User: The target is an RsaL-like helix-turn-helix domain-containing protein from Zoogloeaceae, and the binder is a nanobody.

Target sequence: MKLKTYTGAQIREHRKRLGLNQTEFWGALQITQSGGCRYESGRDIPEPVQLLLNLALGAPKASSSILESLRDLLGHGRRAPPPPRSSY

Starting nanobody: QVQLQESGGGLVQPGGSLRLSCAASGFTISSSIMSWVRQAPGEGREWVSRIIGIGGNTYYADSVKGRFTIARDNVKNTLYLLMDSLKSDDTAVYYCARTVAYIDEPKPRTYWGQGTQVTVSS

Folding the sequences together gives this model.
């Protein structure tokens, strides 16, 4: 699972391209306006928020791959790799 | 493909009510940023209302708060704008819009309907 690390400045520019204010954008991610404002101003973005940003803002294939990896890790779509040459 | 069709506009008296509809096809409105935007004669486009996210968070321009309600029907894949207490300043063409953007793409994509005319006049 490969995650990009976005800066607050990158997210601010993307939000502006969408035409959304901080309340609208961060609220869609279940984050308060004040929390989002701090991230955009340079506060470190915690790993769980980075994960949300990758899922919500990434290209569809990249975001789907991350979601699949998370579901495998948490047991929802467990798939063991097939054994090498097996009696299946 | 992606299509947005507005309907429900018309002529109404001040203080009246109107419901606009936007039938969507080619995508699921519950997974999209959906907006109502209006354009009065000789003016630029003015954002009116937005519904966003799986939770359906709603937002309104100050000029319409308390008078307009955005809603969506996920079964019919249709966006609504319920307009109450209409004023002459609300006269405009109302557009339904869908916005899609990914952070690594240079431009967002906005899909527009053809618009529906709302005229508030005594």

What site does the nanobody cover?

Expert: A mostly helical surface, where the target's Leu18 and Leu20 lie among charged residues such as Arg17 and Glu24. Every structure and every effect on binding described here comes from computation, not experiment. Numbering is sequential along each chain, with no antibody scheme.

In CDR1, Ile33 rests on target Leu18. In CDR2, Arg50 lies against target Leu20 and forms a salt bridge with Glu24, Ile52 meets target Leu20 and Ala28, Asn57 hydrogen-bonds to the backbone of target Gly27, and Tyr59 covers target Thr23 and Glu24.

In CDR3, Ala101 touches target Leu18, and Tyr102 lies across target Gly58, Ala59 and Pro60. Ile103 sits against target Tyr6, His14 and Leu57, while its backbone hydrogen-bonds to Arg17 and the Leu57 backbone. Asp104 pairs with target Lys4, and Pro108 leans on target Arg17.

This design is the first template, meaning the best so far, from which each variant is made and against which it is judged.

User: What does p.Arg50Lys/p.Asp104Asn do?

Expert: It ranks worse. The variant cannot be placed reliably on the target, so its contacts are unknown. Lysine shortens the reach toward target Glu24 and asparagine removes the charge facing target Lys4, so either salt bridge may suffer.

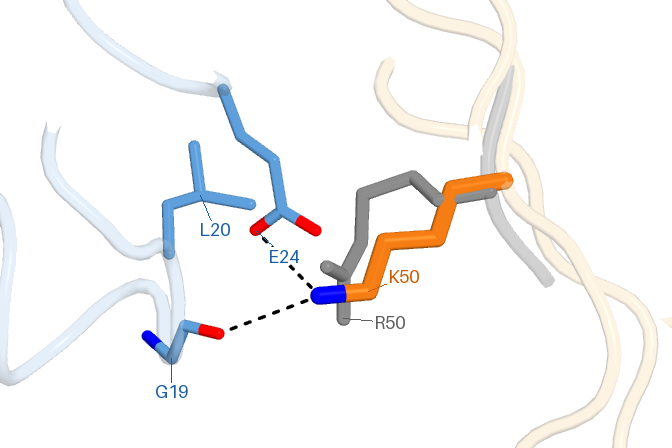
The p.Arg50Lys substitution, with the old side chain gray, the new one orange, and target Gly19, Leu20 and Glu24 blue. Only one of the repeated predictions is pictured each time, with dashes for its possible hydrogen bonds; the discussion ignores those that don't recur across predictions.

User: And p.Thr99Ile?

Expert: It comes out ahead in the prediction and becomes the template. Threonine at this CDR3 position only grazes target Leu18, whereas isoleucine packs against it. A larger, wholly nonpolar side chain probably makes a better partner for that leucine.

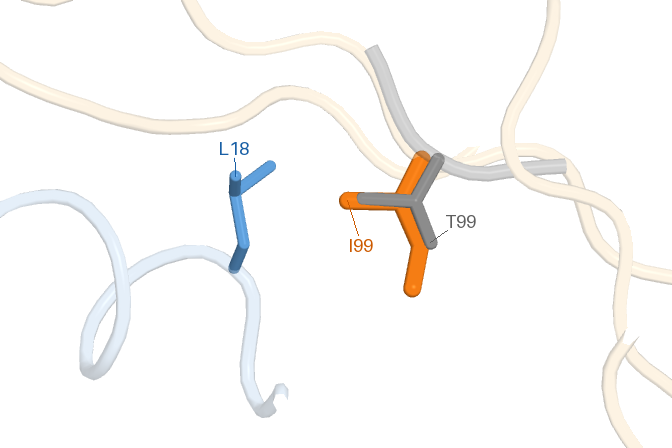
The p.Thr99Ile substitution beside target Leu18.

User: How does p.Ile99Met/p.Ile103Asp fare?

Expert: It is predicted to destabilize the complex. No dependable model emerges, but aspartate would put a charge where isoleucine meets target Tyr6, His14 and Leu57, which is plausibly costly. The more flexible methionine near target Leu18 could also contribute.

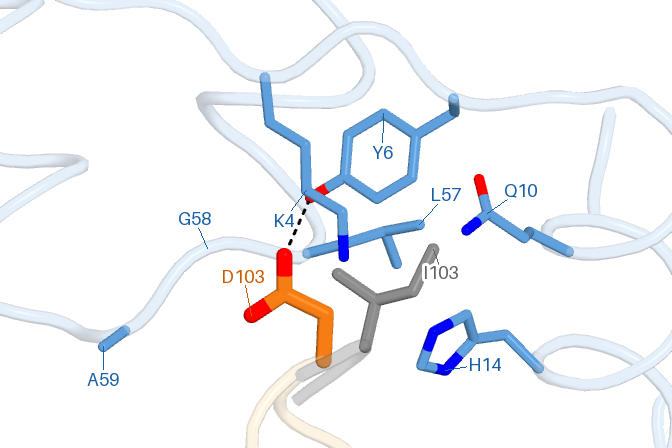
The p.Ile103Asp substitution with target residues including Tyr6, His14 and Leu57.

User: What about p.Ser31Asp/p.Ile103Phe?

Expert: This variant ranks worse, and its position on the target is uncertain. Ser31 in CDR1 has no stable target contact, so suspicion falls on phenylalanine, whose rigid ring may not fit the space isoleucine occupies. The added charge cannot be excluded.

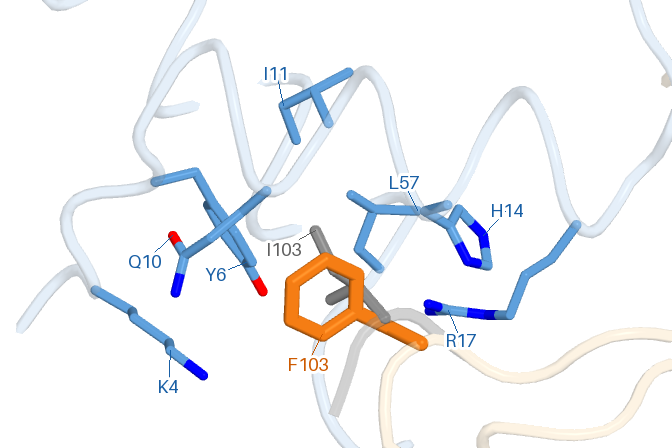
The p.Ile103Phe substitution near target Tyr6, Ile11, His14 and Leu57.

User: What happens with p.Gly55Ala?

Expert: It is predicted to be tolerated, ranking about level with the template, which stays. This CDR2 glycine makes no lasting contact, and the added methyl only brushes target Gln30, apparently too lightly to matter.

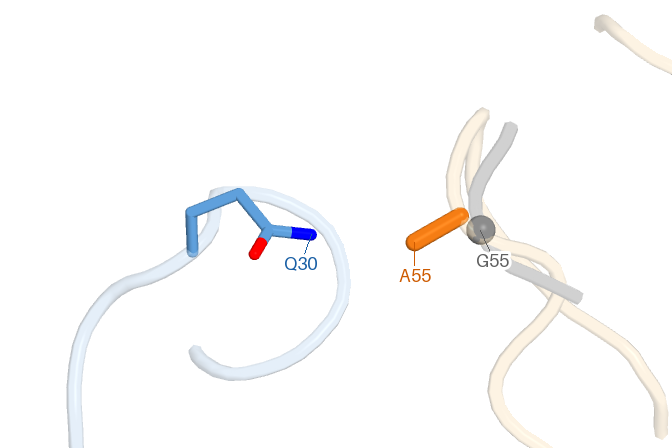
The p.Gly55Ala substitution beside target Gln30.

User: And p.Asp104Val/p.Glu105Ala?

Expert: That is predicted to be very damaging. In the template, Asp104 forms a salt bridge with target Lys4 and a hydrogen bond with target Tyr6, while Glu105 merely skims target Arg17 and Ala59. The variant has no trustworthy model, but valine can make neither polar bond, which seems the likelier cost.

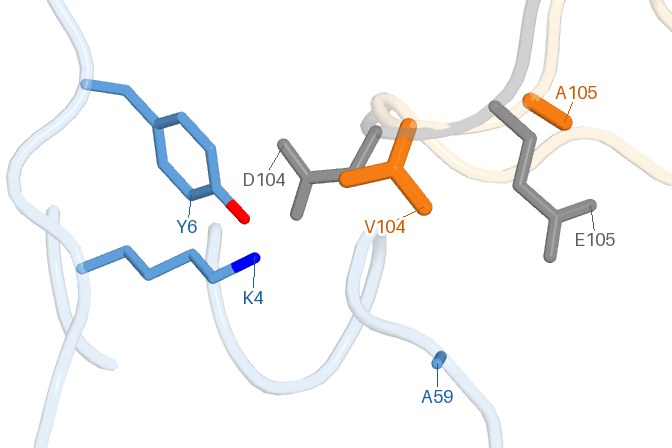
The p.Asp104Val/p.Glu105Ala substitutions with target Lys4, Tyr6 and Ala59.

User: What does p.Tyr59Leu/p.Glu105Asp give?

Expert: It ranks far worse, with no reliable arrangement to inspect. Leucine lacks the broad ring that Tyr59 lays against target Glu24, and aspartate shortens a binder side chain that hardly reaches the target. Losing the ring may matter more, though the effects are not separated.

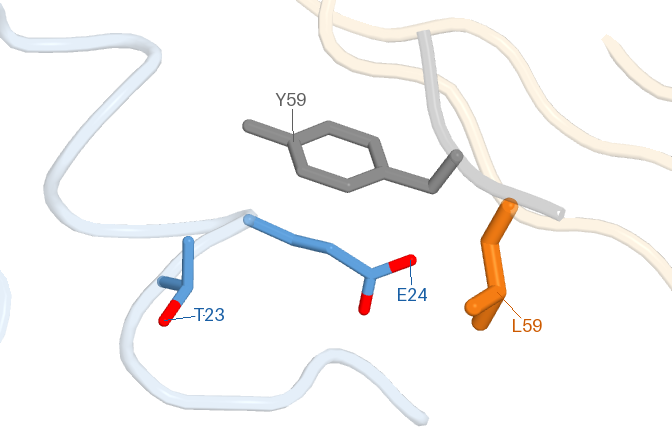
The p.Tyr59Leu substitution near target Thr23 and Glu24.

User: How about p.Ala101Phe/p.Tyr102Ser?

Expert: It comes out behind in the prediction, and its contacts are unresolved. Phenylalanine may crowd target Leu18, where alanine already touches. Serine, meanwhile, is probably too small to cover target Gly58, Ala59 and Pro60 as tyrosine does.

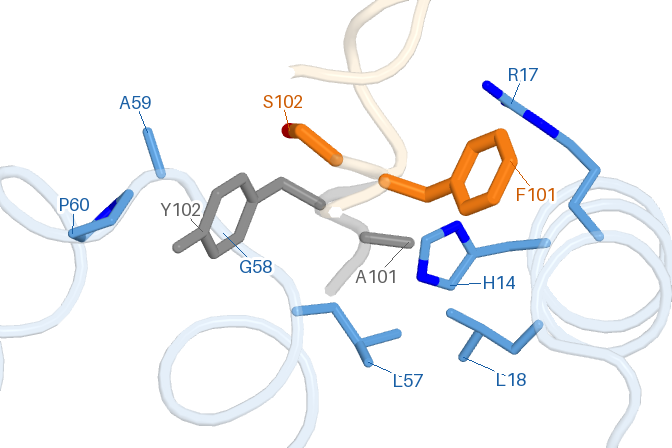
The p.Ala101Phe/p.Tyr102Ser substitutions near target Leu18, Gly58, Ala59 and Pro60.

User: And p.Met34Val/p.Ala101Gly?

Expert: The pair is predicted to be advantageous, and both substitutions enter the template. Binder position 34, in CDR1, has no steady contact before or after. Gly101 only grazes target His14 and Leu18, and binder Ile99 eases off Leu18, but binder Ile103 now also reaches target Ile11. Glycine may let CDR3 settle differently, although an indirect effect of valine is also possible.

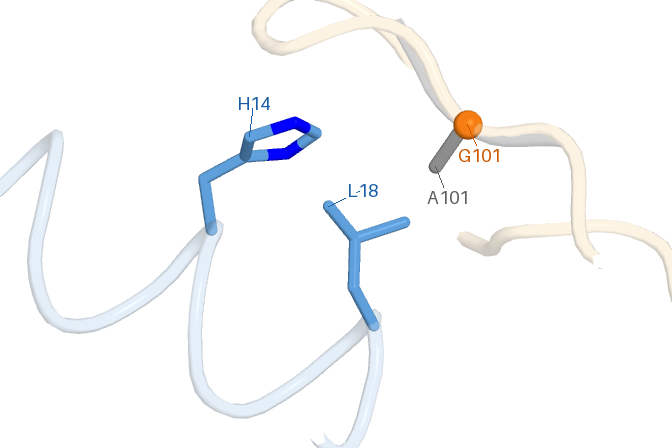
The p.Ala101Gly substitution with target His14 and Leu18.

User: What about p.Ile103His/p.Asp104Tyr?

Expert: It ranks far worse. The complex is too uncertain to read, but histidine brings polarity to the patch around target Ile11 and Leu57, and tyrosine replaces the charge facing target Lys4 with bulk. Either could account for the drop.

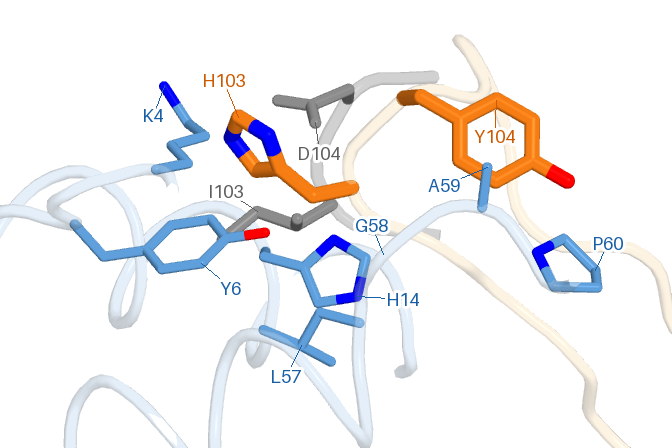
The p.Ile103His/p.Asp104Tyr substitutions near target Lys4, Tyr6, His14 and Leu57.

User: How does p.Tyr59Lys/p.Pro108Asp do?

Expert: It comes out far behind in the prediction. Asp108 gains a salt bridge with target Arg17, but Lys59 gives up tyrosine's packing on target Glu24 and its hydrogen bond to the target Thr23 backbone. Binder Arg50 leaves target Leu20, and binder Asn57 loses its bond to target Gly27. Target Arg17 also switches from the binder's backbone at Ile103 to that at Tyr102 and Glu105. The new charge pair apparently cannot offset these disturbances.

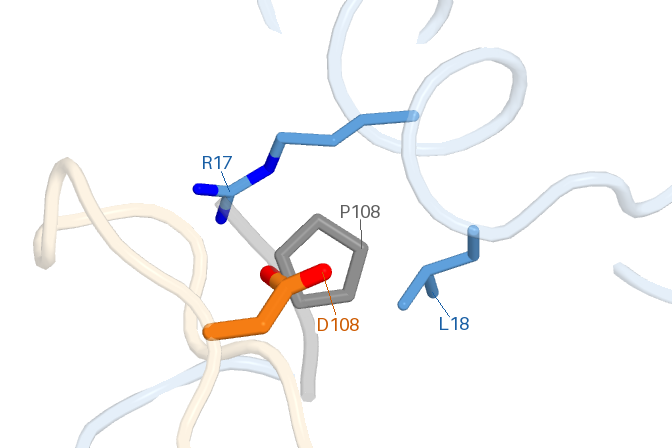
The p.Pro108Asp substitution beside target Arg17 and Leu18.

User: And p.Gly101Ala/p.Lys107Glu?

Expert: It ranks worse. Alanine regains its contact with target Leu18, and Glu107 brushes target Arg17, where lysine had no steady partner. However, binder Ile103 loses target Ile11 and its backbone bond to Arg17, which now bonds to the binder's Glu105 backbone and parts from Pro108. This CDR3 rearrangement may be the cost, and either substitution could cause it.

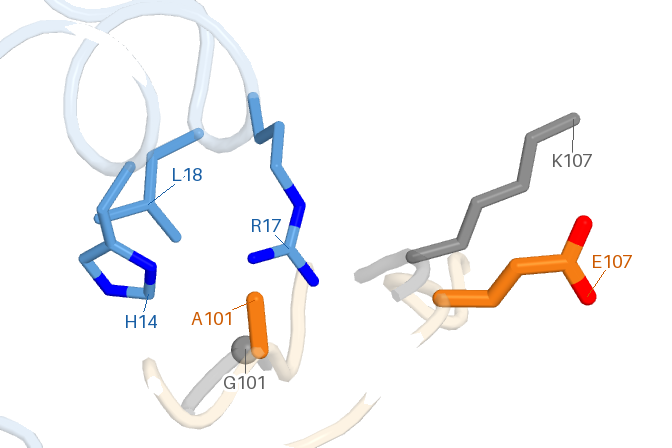
The p.Gly101Ala/p.Lys107Glu substitutions with target His14, Arg17 and Leu18.

User: What does p.Ile99Leu/p.Pro108Ile do?

Expert: It is predicted to stabilize the complex and becomes the template. Leu99 packs against target Leu18, which Ile99 was only skimming, and Ile108 keeps proline's contact with target Arg17 while adding Leu18. Binder Asp104 also settles against target Tyr6, though binder Ile33 and Ile52 lose contact with target Leu20. Fuller burial of Leu18 is a reasonable explanation, with the credit belonging to the pair.

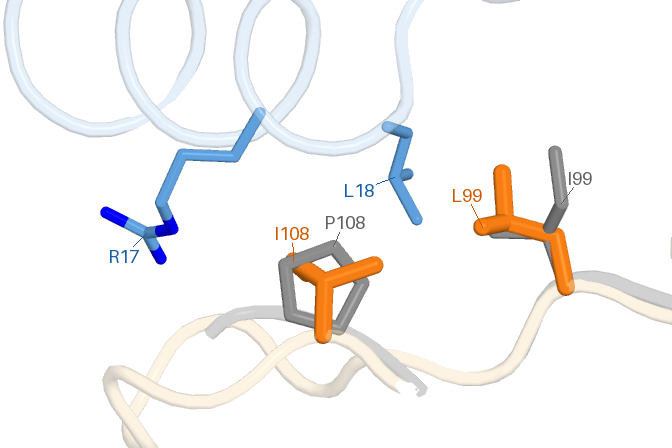
The p.Ile99Leu/p.Pro108Ile substitutions beside target Arg17 and Leu18.

User: What about p.Tyr59Arg/p.Ile103Gln?

Expert: It is predicted to be strongly damaging. Arg59 adds a salt bridge with target Glu24, and Gln103 hydrogen-bonds to target Lys4. Yet glutamine loses the packing on target Ile11 and Leu57 and the backbone bond to Arg17, while binder Asp104 loses target Lys4 and its hydrogen bond to Tyr6. Glutamine may both fill the nonpolar patch poorly and draw the lysine away.

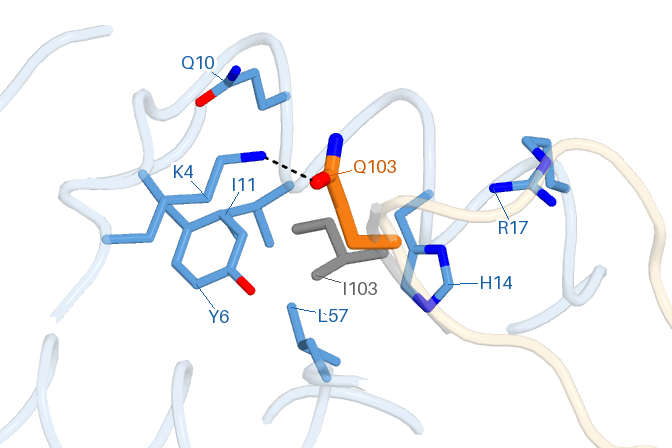
The p.Ile103Gln substitution near target Lys4, Tyr6, Ile11, His14 and Leu57.

User: And p.Asp104Ile?

Expert: It ranks far worse. No credible placement shows the new contacts, but this substitution stands alone, so binder position 104 itself matters. Isoleucine presumably cannot replace the carboxylate's bonds to target Lys4 and Tyr6.

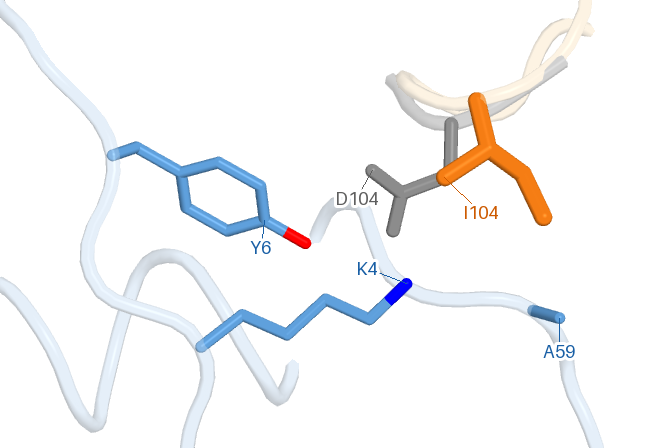
The p.Asp104Ile substitution with target Lys4, Tyr6 and Ala59.

User: How does p.Leu99Met/p.Tyr102Val fare?

Expert: The prediction puts it behind the template. Methionine still meets target Leu18, and valine keeps target Gly58 and Ala59 but falls short of Pro60. That lost coverage may explain the result, though methionine's flexibility could carry its own cost.

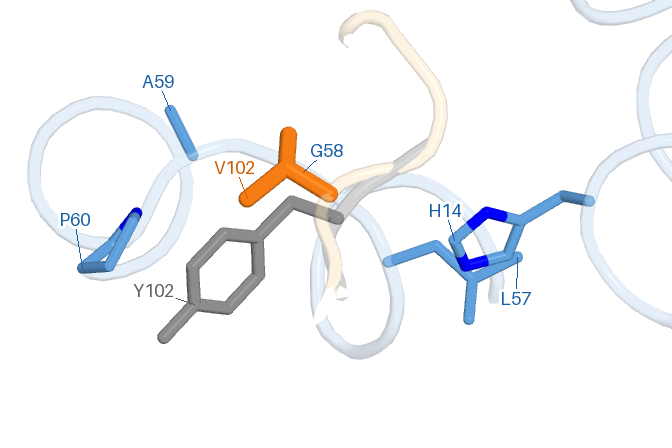
The p.Tyr102Val substitution near target Gly58, Ala59 and Pro60.

User: What happens with p.Ile103Val?

Expert: It is predicted to destabilize the complex greatly. Valine still touches target Tyr6, Ile11, His14 and Leu57 and keeps the backbone bond with Leu57, and binder Tyr102 gains contact with that leucine. The backbone bond to target Arg17 disappears. A side chain one carbon smaller may fit more loosely, but the contacts do not fully explain so large a drop.

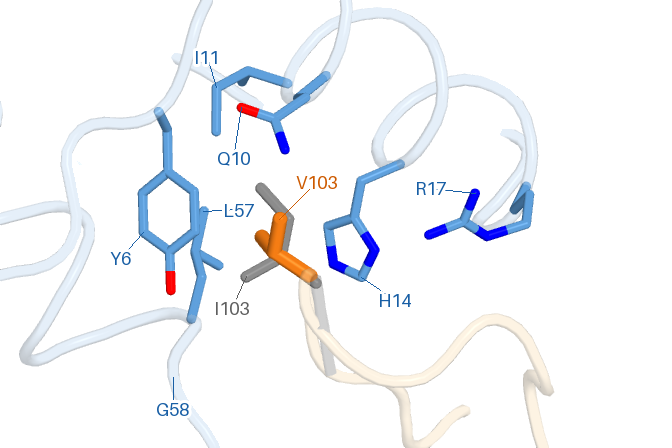
The p.Ile103Val substitution near target Tyr6, Ile11, His14, Arg17 and Leu57.

User: And p.Gly101Ala/p.Asp104Leu?

Expert: It ranks far worse. Alanine only skims target His14, Arg17 and Leu18. Leucine lies against target Tyr6 and Gln10, without the salt bridge to Lys4 or the hydrogen bond to Tyr6. Losing those bonds is the likelier cause, in line with the other replacements of binder Asp104.

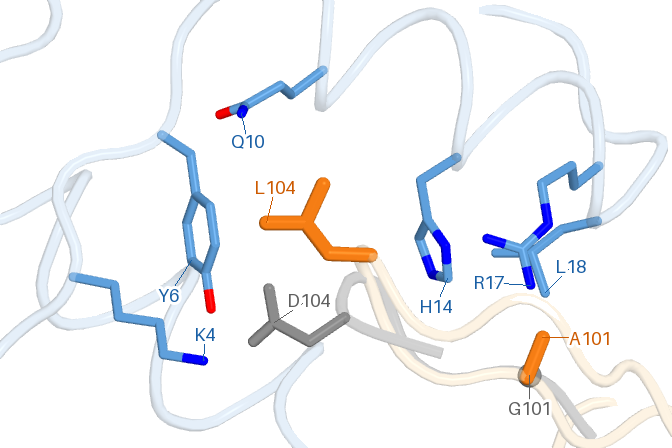
The p.Gly101Ala/p.Asp104Leu substitutions near target Lys4, Tyr6, Gln10, His14 and Leu18.

User: Which design is best overall?

Expert: The one carrying p.Met34Val/p.Thr99Leu/p.Ala101Gly/p.Pro108Ile. It ranks far better than the start, and its interface is predicted with moderate confidence.

Its sequence: QVQLQESGGGLVQPGGSLRLSCAASGFTISSSIVSWVRQAPGEGREWVSRIIGIGGNTYYADSVKGRFTIARDNVKNTLYLLMDSLKSDDTAVYYCARLVGYIDEPKIRTYWGQGTQVTVSS

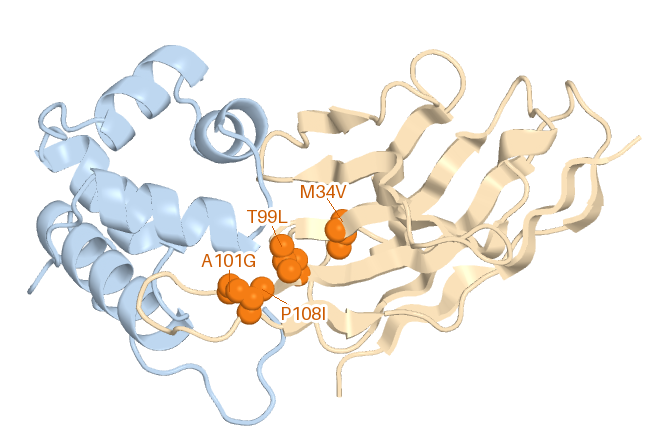
The whole final complex, with the target pale blue, the binder pale orange, and side chains that differ from the start as orange spheres.

User: What does this target want from a binder?

Expert: The predictions most clearly favor Ile103 and Asp104 in CDR3, each supported by a single substitution. Isoleucine fits against target Tyr6, Ile11, His14 and Leu57, with its backbone bonded to Arg17 and Leu57, and even valine is a poor stand-in. Aspartate supplies a compact negative group for target Lys4 and Tyr6.

Around target Leu18, they favor branched nonpolar side chains at binder positions 99 and 108, along with glycine at 101. They also favor keeping the binder's Tyr102 over target Gly58 to Pro60, and its Tyr59 and Arg50 at target Glu24. Apart from isoleucine's advantage over threonine at 99, these preferences rest on paired substitutions and are less certain.

The changes to avoid are smaller, aromatic or polar side chains at binder position 103, loss of the charge at 104, and probably removal of either tyrosine ring. A new salt bridge is also a poor trade in these predictions when existing packing and hydrogen bonds are lost with it.